# Redesigning a helical minibinder against profilin

The target is profilin, a small actin-binding protein, here from Hypocreales. Nothing here was tested at the bench: the structures and every effect on binding are a model's predictions.

Target sequence: MSLVSTGHIAKGAIISAAGDSVWATSTDLQIKPEEMKAIAAIVNGDAAAKDKAFADGLFVGGERYVMARAEERSIYARSKRDGVAIAKTKQAIVIGLHGEAQVAGNASSTVESLADYLISQSY

Starting binder sequence: DFMKNLSEREKELYKLYVDFLRKQKKKGKITSEELKNYAEFFYLLIVAVRNDKEFIEKEIKYFKEKLKQ

Predicted starting complex, target first:
């Protein structure tokens, strides 16, 4: 089993797949209930939620990110040199925020690898 | 100290995982920065699933086996 191959994440959270509870989060990250709902709707396949996020942005911890990708169970969005990578598992949604020192691909790869691991463990 | 928020079995698992990461770093498979990030995410994972004691014990057993060599 390998959780992650590469990447650098500054902050993170794991929330329920329904987007209604925080399972764990970094101490300096407070994801609001409405933000979790929007994230969950997108990764659960709500086309209107996805369209709205591409039009208006995705808000995480009160910060606005411009949508770059939303595919199946995954989201990537950016705010200048910062970014947020998100991946859904069976029971949870993994959220990772990176700063300007990291490459978007590394952050996404880290989040996707953890999501795959959780899925392999029925999470 | 973030470790004081973990139970004894949770601490055991975290320490085993960090030892596994150090082994991967020694093999050149990950950098020091990656080790720090993976350890931070694994801490969040332990907290997220802490009520699933069977999962915690299964992971302890798994990493003990991975570290036997």
């Amino acid at each position: 089993m390998s959780l992650v191959s590469t990447g650098h994440i500054a902050k993170g959270a794991i929330i329920s797949a329904a987007g209604d509870s925080v399972w764990a989060t970094s101490t300096d990250l407070q994801i609001k209930p409405e933000e979790m709902k929007a994230i969950a709707a997108i990764v659960n396949g709500d086309a209107a939620a996805k369209d709205k996020a591409f039009a208006d942005g995705l808000f995480v911890g009160g910060e606005r990110y411009v949508m770059a990708r939303a595919e199946e169970r995954s989201i990537y969005a950016r705010s200048k040199r910062d970014g947020v990578a998100i991946a859904k598992t069976k029971q949870a949604i993994v959220i990772g925020l990176h700063g300007e020192a990291q490459v978007a691909g590394n952050a996404s790869s880290t989040v996707e690898s953890l999501a795959d691991y959780l899925i392999s463990q029925s999470y | 100290d973030f470790m004081k928020n973990l139970s004894e079995r949770e601490k055991e698992l975290y320490k085993l995982y960090v030892d596994f990461l150090r082994k991967q770093k020694k093999k050149g498979k990950i950098t020091s920065e990656e080790l720090k990030n993976y350890a931070e995410f694994f801490y969040l994972l332990i907290v997220a699933v802490r009520n699933d004691k069977e999962f915690i014990e299964k992971e302890i057993k798994y990493f003990k086996e991975k570290l036997k060599q």

## The site and the starting design

The target's site combined helix residues (Asn106 to Gln121), strand residues around Gly12 to Ile14 and Trp23 to Thr25, and nearby loops. Much of it was greasy or aromatic, with polar groups such as Ser113, Gln121 and Tyr123 among them.

The binder addressed it mainly through its helix 2. There, Phe41 packed against the target's Ile9, Gly12, Val94, Thr110 and Leu114, Leu44 lay on Gly12, Ala24 and Thr25, and Ala48 met Ile14 and Trp23. In the following loop, Asp52 hydrogen-bonded to the target's Tyr123. On helix 3, Phe55 packed against Gln121 and Tyr123, while Glu59 hydrogen-bonded to Tyr117.

Each trial below was compared with the baseline, meaning the best design so far.

## Trial 1: Glu34Asn + Phe55Tyr

With Glu34Asn + Phe55Tyr applied, binding to the target was presumably reduced, and the baseline stayed as it was. On helix 2, Glu34 had no steady target contact. On helix 3, Phe55 packed against the target's Gln121 and Tyr123. The model gave no reliable placement for either new side chain, so the contacts cannot explain the result. Tyrosine's added hydroxyl may have suited the Phe55 spot less well, but the two changes were not separated.

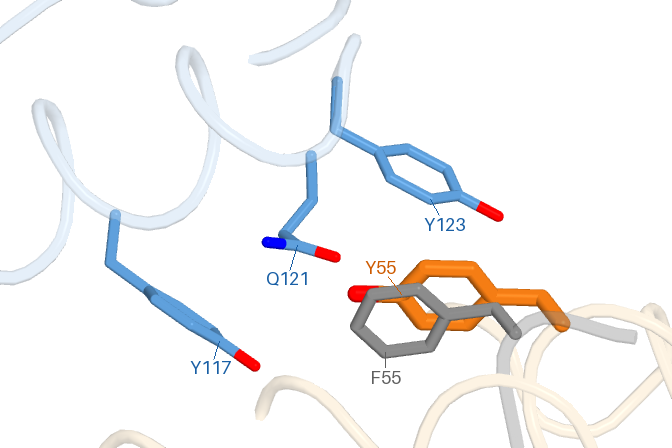
Phe55Tyr on the binder, with the old side chain in gray, the new one in orange and the target's Tyr117, Gln121 and Tyr123 in blue. Only one of the repeated predictions is pictured each time, with dashes for its possible hydrogen bonds; the description keeps to bonds found in a majority of the models.

## Trial 2: Asp52Glu

For the binder in complex with the target, Asp52Glu was predicted to be a strongly affinity-reducing change, so the baseline was kept. Asp52, in the loop after helix 2, had hydrogen-bonded to the target's Tyr123. Glutamate keeps the negative charge but is one carbon longer, and the model could not place it dependably. Since charge was unchanged, the added length is a plausible cause.

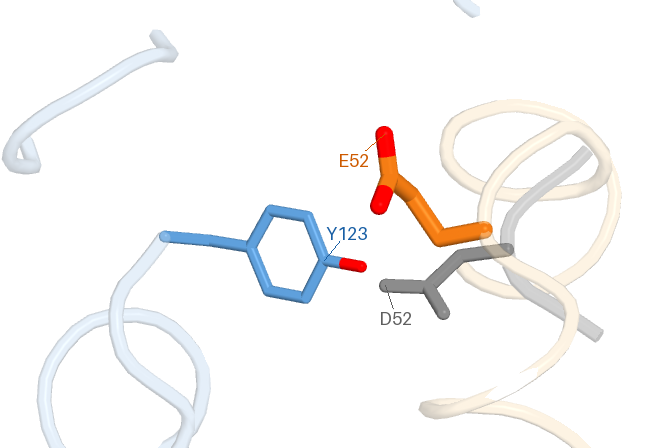
Asp52Glu on the binder, beside the target's Tyr123.

## Trial 3: Glu40Asp + Phe41Leu

From what the model says, Glu40Asp + Phe41Leu likely enhanced binding, and this design became the new baseline. Both positions are on helix 2. Glu40 had no steady contact, whereas Asp40 packed against the target's Ile9 and Ala10 and hydrogen-bonded to the backbone of Ala10. Leu41 kept Thr110 and Leu114, gained Val111, and gave up Ile9, Gly12 and Val94. The binder also shifted on the target, bringing Glu33 to Val103, Glu34 to Asn106 and a Tyr38 hydrogen bond to Ser113. Leucine is smaller than phenylalanine and still greasy, which may have allowed a closer fit, but the gain belongs to the pair.

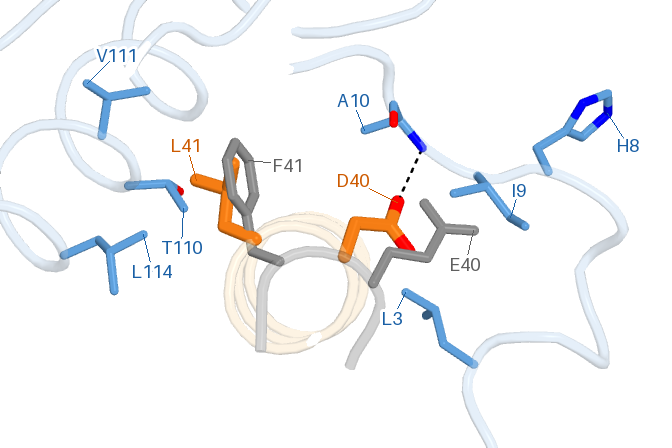
Glu40Asp and Phe41Leu on the binder, near the target's Leu3, His8, Ile9, Ala10, Thr110, Val111 and Leu114.

## Trial 4: Tyr38Lys + Leu44Ile

With Tyr38Lys + Leu44Ile applied, binding to the target was presumably enhanced, and the baseline moved to this design. On helix 2, Tyr38 had packed against the target's Thr110 and Ser113 and hydrogen-bonded to Ser113; Lys38 only grazed them. Ile44 stayed on Gly12, added Ala13, Ile14 and Ala24, and left Thr25. Leu41 also reached Val94, while Asp40 lost its packing on Ala10. The broader greasy contact of Ile44 may have outweighed the loss at position 38, though the trial does not separate them.

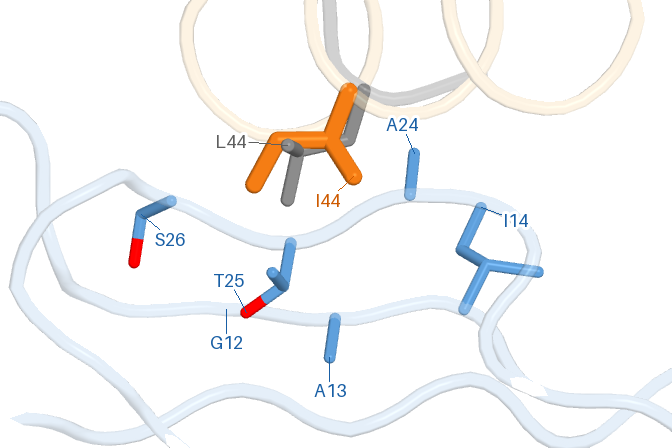
Leu44Ile on the binder, facing the target's Gly12, Ala13, Ile14, Ala24, Thr25 and Ser26.

## Trial 5: Leu41Met + Ala48Ile

For the binder in complex with the target, the Leu41Met + Ala48Ile variant was predicted to be strongly affinity-reducing, and the baseline did not change. On helix 2, Leu41 had packed against the target's Val94, Thr110, Val111 and Leu114, and Ala48 against Ile14 and Trp23. Neither replacement settled into a trustworthy position. Isoleucine is much bulkier than alanine and may have crowded its spot, but methionine could also have contributed.

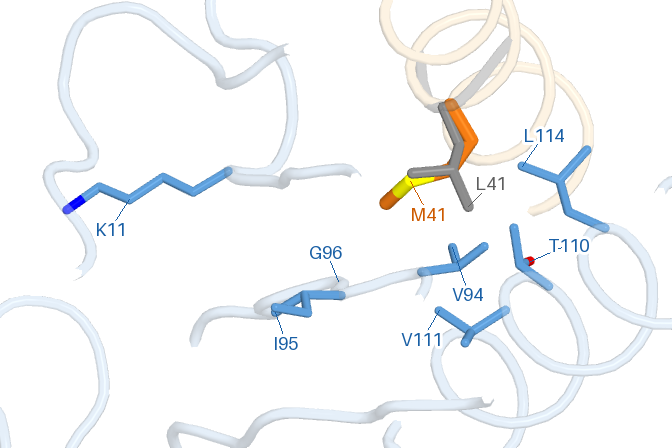
Leu41Met, with the variant laid onto the earlier design's pose, near the target's Lys11, Val94, Ile95, Gly96, Thr110, Val111 and Leu114.

## Trial 6: Lys36Tyr + Val49Ile

From what the model says, Lys36Tyr + Val49Ile likely enhanced binding by a large margin, and this design became the baseline. On helix 2, Lys36 had only brushed the target's Thr6, His8 and Ile9; Tyr36 packed against Leu3. Ile49, near the end of the same helix, still packed against Tyr123, as Val49 had. Elsewhere, Phe42 gained Tyr117 and Tyr62 gained Gln121, while Glu59 lost its packing on Tyr117. An aromatic ring suits greasy Leu3 better than a charged lysine does, which may be part of the reason. The pair shares the credit.

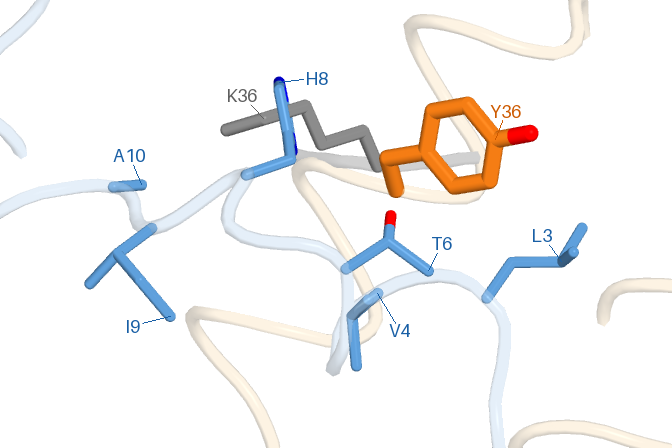
Lys36Tyr on the binder, near the target's Leu3, Val4, Thr6, His8, Ile9 and Ala10.

## Trial 7: Tyr14Trp + Asp52Ala

With Tyr14Trp + Asp52Ala applied, binding to the target was presumably much reduced, leaving the baseline in place. Tyr14, on helix 1, had no steady target contact, and Asp52 now touched Tyr123 only lightly. Neither new side chain was placed with confidence, so the contacts leave the drop unexplained. Alanine does remove aspartate's charge and polar group, a possible factor.

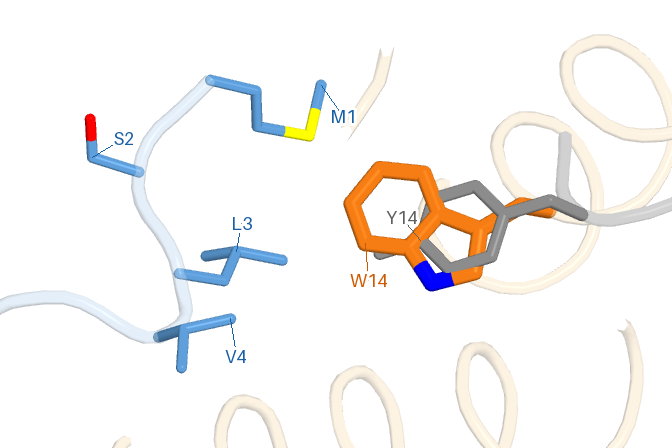
Tyr14Trp on the binder, near the target's Met1, Ser2, Leu3 and Val4.

## Trial 8: Phe55His

For the binder in complex with the target, Phe55His was predicted to be a strongly affinity-reducing change, and the baseline was retained. Phe55, on helix 3, had packed against the target's Gln121 and Tyr123; the model found no dependable position for His55. Histidine is smaller and more polar than phenylalanine, so it probably offered a poorer greasy surface. With only one change made, the predicted loss can be assigned to this position.

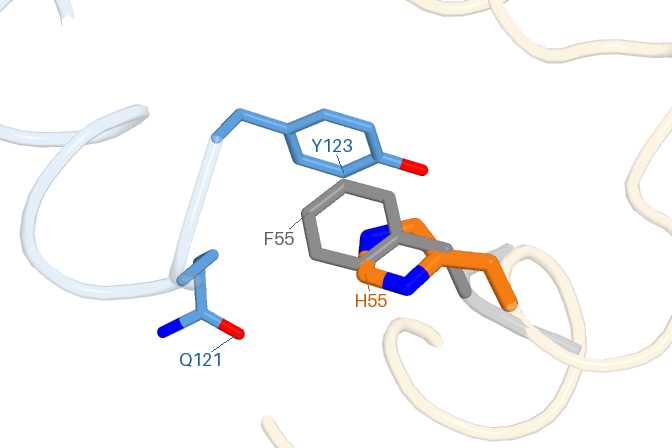
Phe55His on the binder, beside the target's Gln121 and Tyr123.

## Trial 9: Ile44Val + Ile49Pro

From what the model says, Ile44Val + Ile49Pro likely diminished binding severely, so the baseline stood. Both positions are on helix 2, where Ile44 had packed against the target's Gly12 and Ala24, and Ile49 against Tyr123. Neither replacement had a credible placement. Proline commonly disrupts helices, making it the likelier culprit, although valine's smaller side chain was not tested alone.

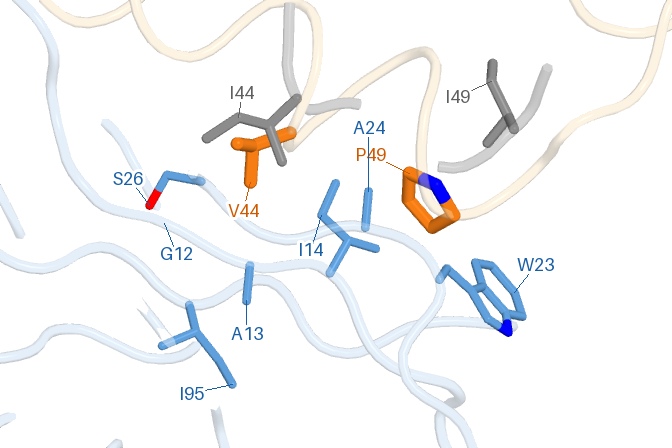
Ile44Val and Ile49Pro, with the variant laid onto the earlier design's pose, near the target's Gly12, Ala13, Ile14, Trp23, Ala24, Ser26 and Ile95.

## Trial 10: Ala39Val + Phe63Tyr

With Ala39Val + Phe63Tyr applied, binding to the target was presumably much reduced, and the baseline was unchanged. Position 39, on helix 2, had no steady target contact before or after. Phe63, on helix 3, had packed against the target's Tyr117, and Tyr63 lost that contact. Lys38 lost a hydrogen bond to Ser113, Phe42 lost Tyr117 and Leu45 lost Leu114, while Glu59 gained packing on Tyr117. Tyrosine's more polar ring may have suited this spot less, but valine's share is unknown.

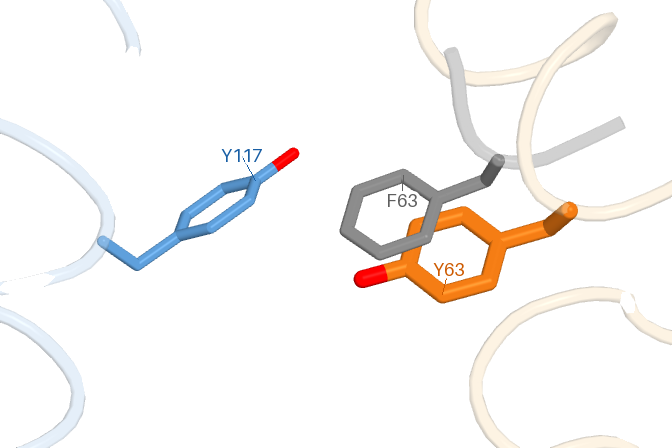
Phe63Tyr on the binder, beside the target's Tyr117.

## Trial 11: Asp40Asn + Phe63Glu

For the binder in complex with the target, the Asp40Asn + Phe63Glu variant was predicted to be strongly affinity-reducing, and it was not carried forward. On helix 2, Asp40 had lightly touched the target's Val4, His8 and Ile9; Asn40 made similarly light contact with Ile9 and Ala10. On helix 3, Glu63 lost Phe63's packing on Tyr117. Lys38's hydrogen bond to Ser113 went too, as did the contacts of Leu41 with Val94 and Phe42 with Tyr117. A charged side chain is a poor substitute for a greasy ring, which may account for much of the loss.

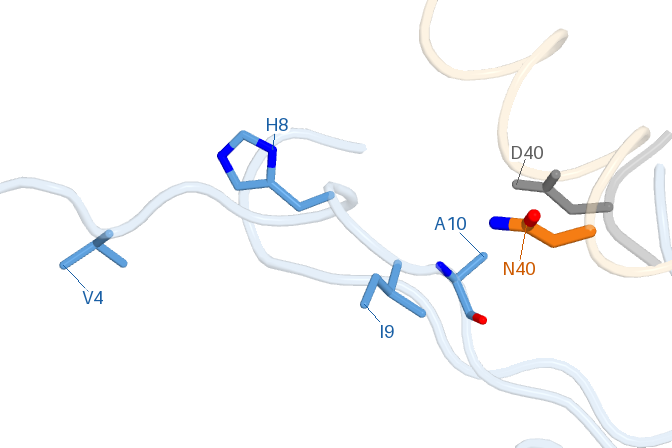
Asp40Asn on the binder, near the target's Val4, His8, Ile9 and Ala10.

## Trial 12: Phe2Asn + Asp52Tyr

From what the model says, Phe2Asn + Asp52Tyr likely diminished binding greatly, and the baseline held. Phe2, in the loop before helix 1, had packed against the target's Ser5, and Asp52 had touched Tyr123 lightly. Neither new residue could be located reliably. Asparagine gives up phenylalanine's greasy surface and tyrosine is far larger than aspartate, so either might have contributed.

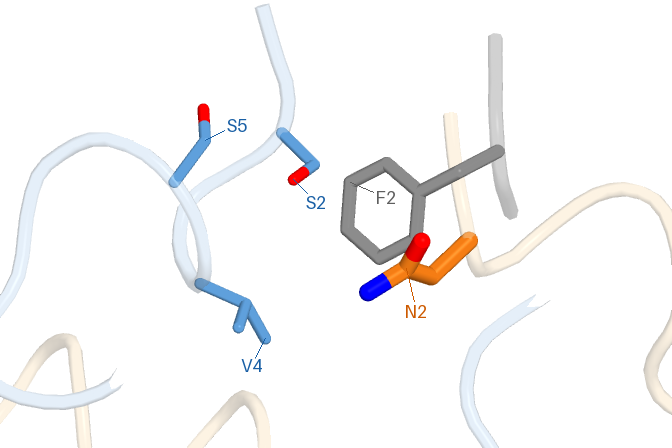
Phe2Asn on the binder, near the target's Ser2, Val4 and Ser5.

## Trial 13: Ile44Leu

With Ile44Leu applied, binding to the target was presumably maintained, and the baseline was not replaced. On helix 2, Ile44 had packed against the target's Gly12 and Ala24; Leu44 kept both and added Ala13 and Thr25. The two side chains are equally greasy and similar in size, which fits the near-equal prediction. It also cautions against crediting trial 4's gain to Ile44 alone.

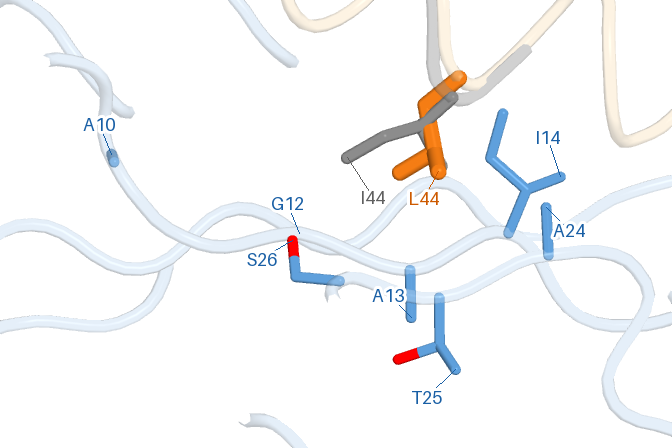
Ile44Leu on the binder, facing the target's Ala10, Gly12, Ala13, Ile14, Ala24, Thr25 and Ser26.

## Trial 14: Asp52Gln + Phe63Ala

For the binder in complex with the target, the Asp52Gln + Phe63Ala variant was predicted to be strongly affinity-reducing, so the baseline remained. Asp52 had touched the target's Tyr123 lightly from its loop, and Phe63 had packed against Tyr117 from helix 3. Both replacements lacked a clear position. Alanine is too small to replace phenylalanine's ring, one possible reason, but glutamine's effect cannot be separated.

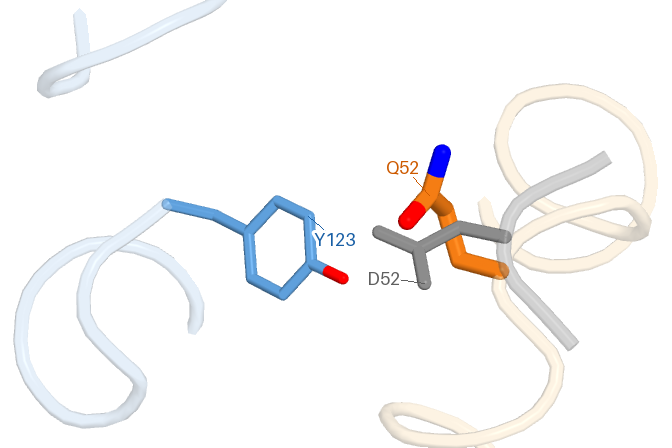
Asp52Gln on the binder, beside the target's Tyr123.

## Trial 15: Ile44Tyr + Tyr62His

From what the model says, Ile44Tyr + Tyr62His likely diminished binding by a large margin, and the baseline stayed. On helix 2, Tyr44 left the target's Gly12 and Ala24 for Thr25 and Ser26. On helix 3, His62 exchanged Gln121 for Tyr117. Glu59 gained packing on Tyr117, but Phe42 lost it, and Lys58 lost a hydrogen bond to Gln121. Tyrosine may simply be too large for the spot Ile44 filled, though histidine may share the blame.

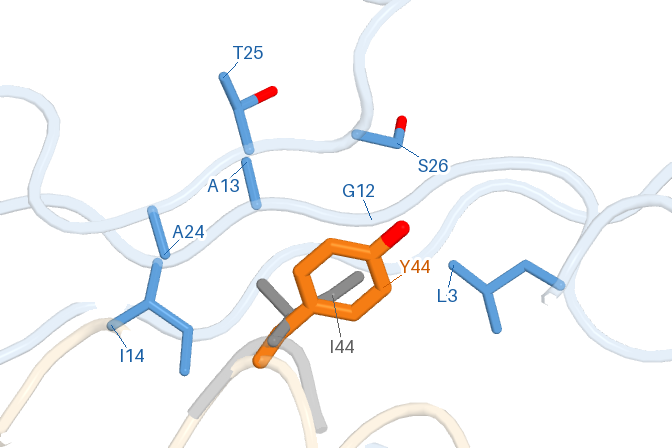
Ile44Tyr on the binder, near the target's Leu3, Gly12, Ala13, Ile14, Ala24, Thr25 and Ser26.

## Trial 16: Ala48Ile + Tyr62Arg

With Ala48Ile + Tyr62Arg applied, binding to the target was presumably much reduced, and the baseline was kept. Ala48, on helix 2, had packed against the target's Ile14 and Trp23, and Tyr62, on helix 3, against Gln121. The model was unsure where either new side chain sat. As in trial 5, isoleucine's bulk at position 48 may have been a problem, but again a second change came with it.

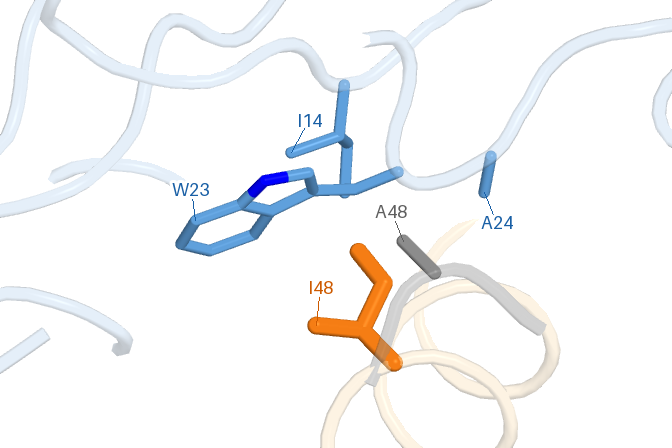
Ala48Ile on the binder, near the target's Ile14, Trp23 and Ala24.

## Trial 17: Glu59Gln

For the binder in complex with the target, Glu59Gln was predicted to be an affinity-enhancing change, and it became the new baseline. On helix 3, Glu59 had hydrogen-bonded to the target's Tyr117 and packed against Gln121. Gln59 kept both, and added packing on Tyr117 and a hydrogen bond to Gln121, while Lys58 lost its own bond to Gln121. A neutral, polar side chain probably suits these uncharged neighbors better than a negative one. This was a single change, so the predicted gain is its own.

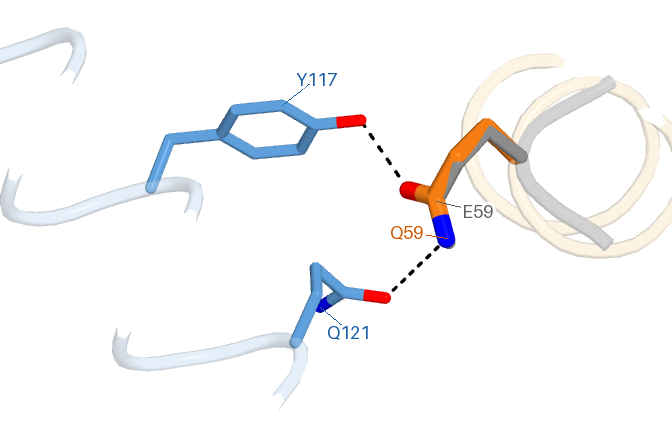
Glu59Gln on the binder, beside the target's Tyr117 and Gln121.

## The final design

The trial 17 design was the overall best, with predicted binding far better than the starting design's.

Final binder sequence: DFMKNLSEREKELYKLYVDFLRKQKKKGKITSEELYNKADLFYILIVAIRNDKEFIEKQIKYFKEKLKQ

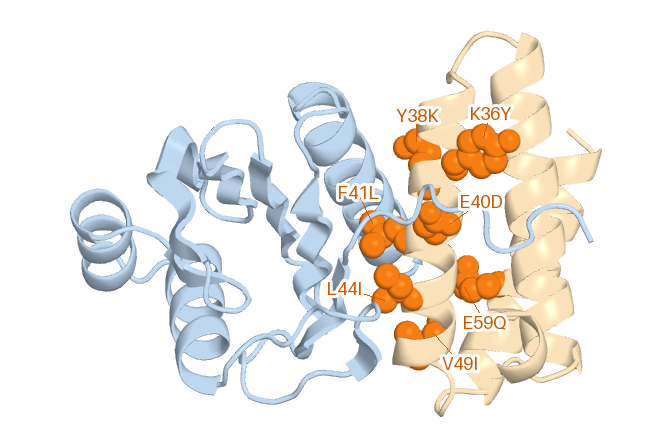
The whole final complex, with the target in pale blue, the binder in pale orange and the side chains that differ from the start as orange spheres.

## What this target wants from a binder

The predictions favor a greasy stripe along helix 2. Leu41 lies against the target's Val94, Thr110, Val111 and Leu114, and Ile44 against Gly12 and Ala24. Position 44 accepted isoleucine or leucine about equally; tyrosine there came with a large predicted loss, though alongside another change. Ala48 faces Ile14 and Trp23, and both trials that enlarged it fared much worse, which hints that a small residue is needed. Ile49 meets Tyr123, and proline is best avoided there. Tyr36, which reaches Leu3 and Thr6, arrived in a strongly favorable pair.

On helix 3, the predictions favor aromatic rings. Phe55 against Gln121 and Tyr123 has the clearest support, since histidine alone was costly. Phe63 against Tyr117 looks similarly valuable: tyrosine, glutamate and alanine all accompanied large losses, but never alone. Between them, position 59 favors neutral, polar glutamine, which can hydrogen-bond to both Tyr117 and Gln121.

Asp52 deserves caution. Even glutamate, tested alone, was predicted to be much worse, and every other replacement tried came with a large loss, yet its contact with Tyr123 was light in later baselines. Its importance is better supported than its explanation.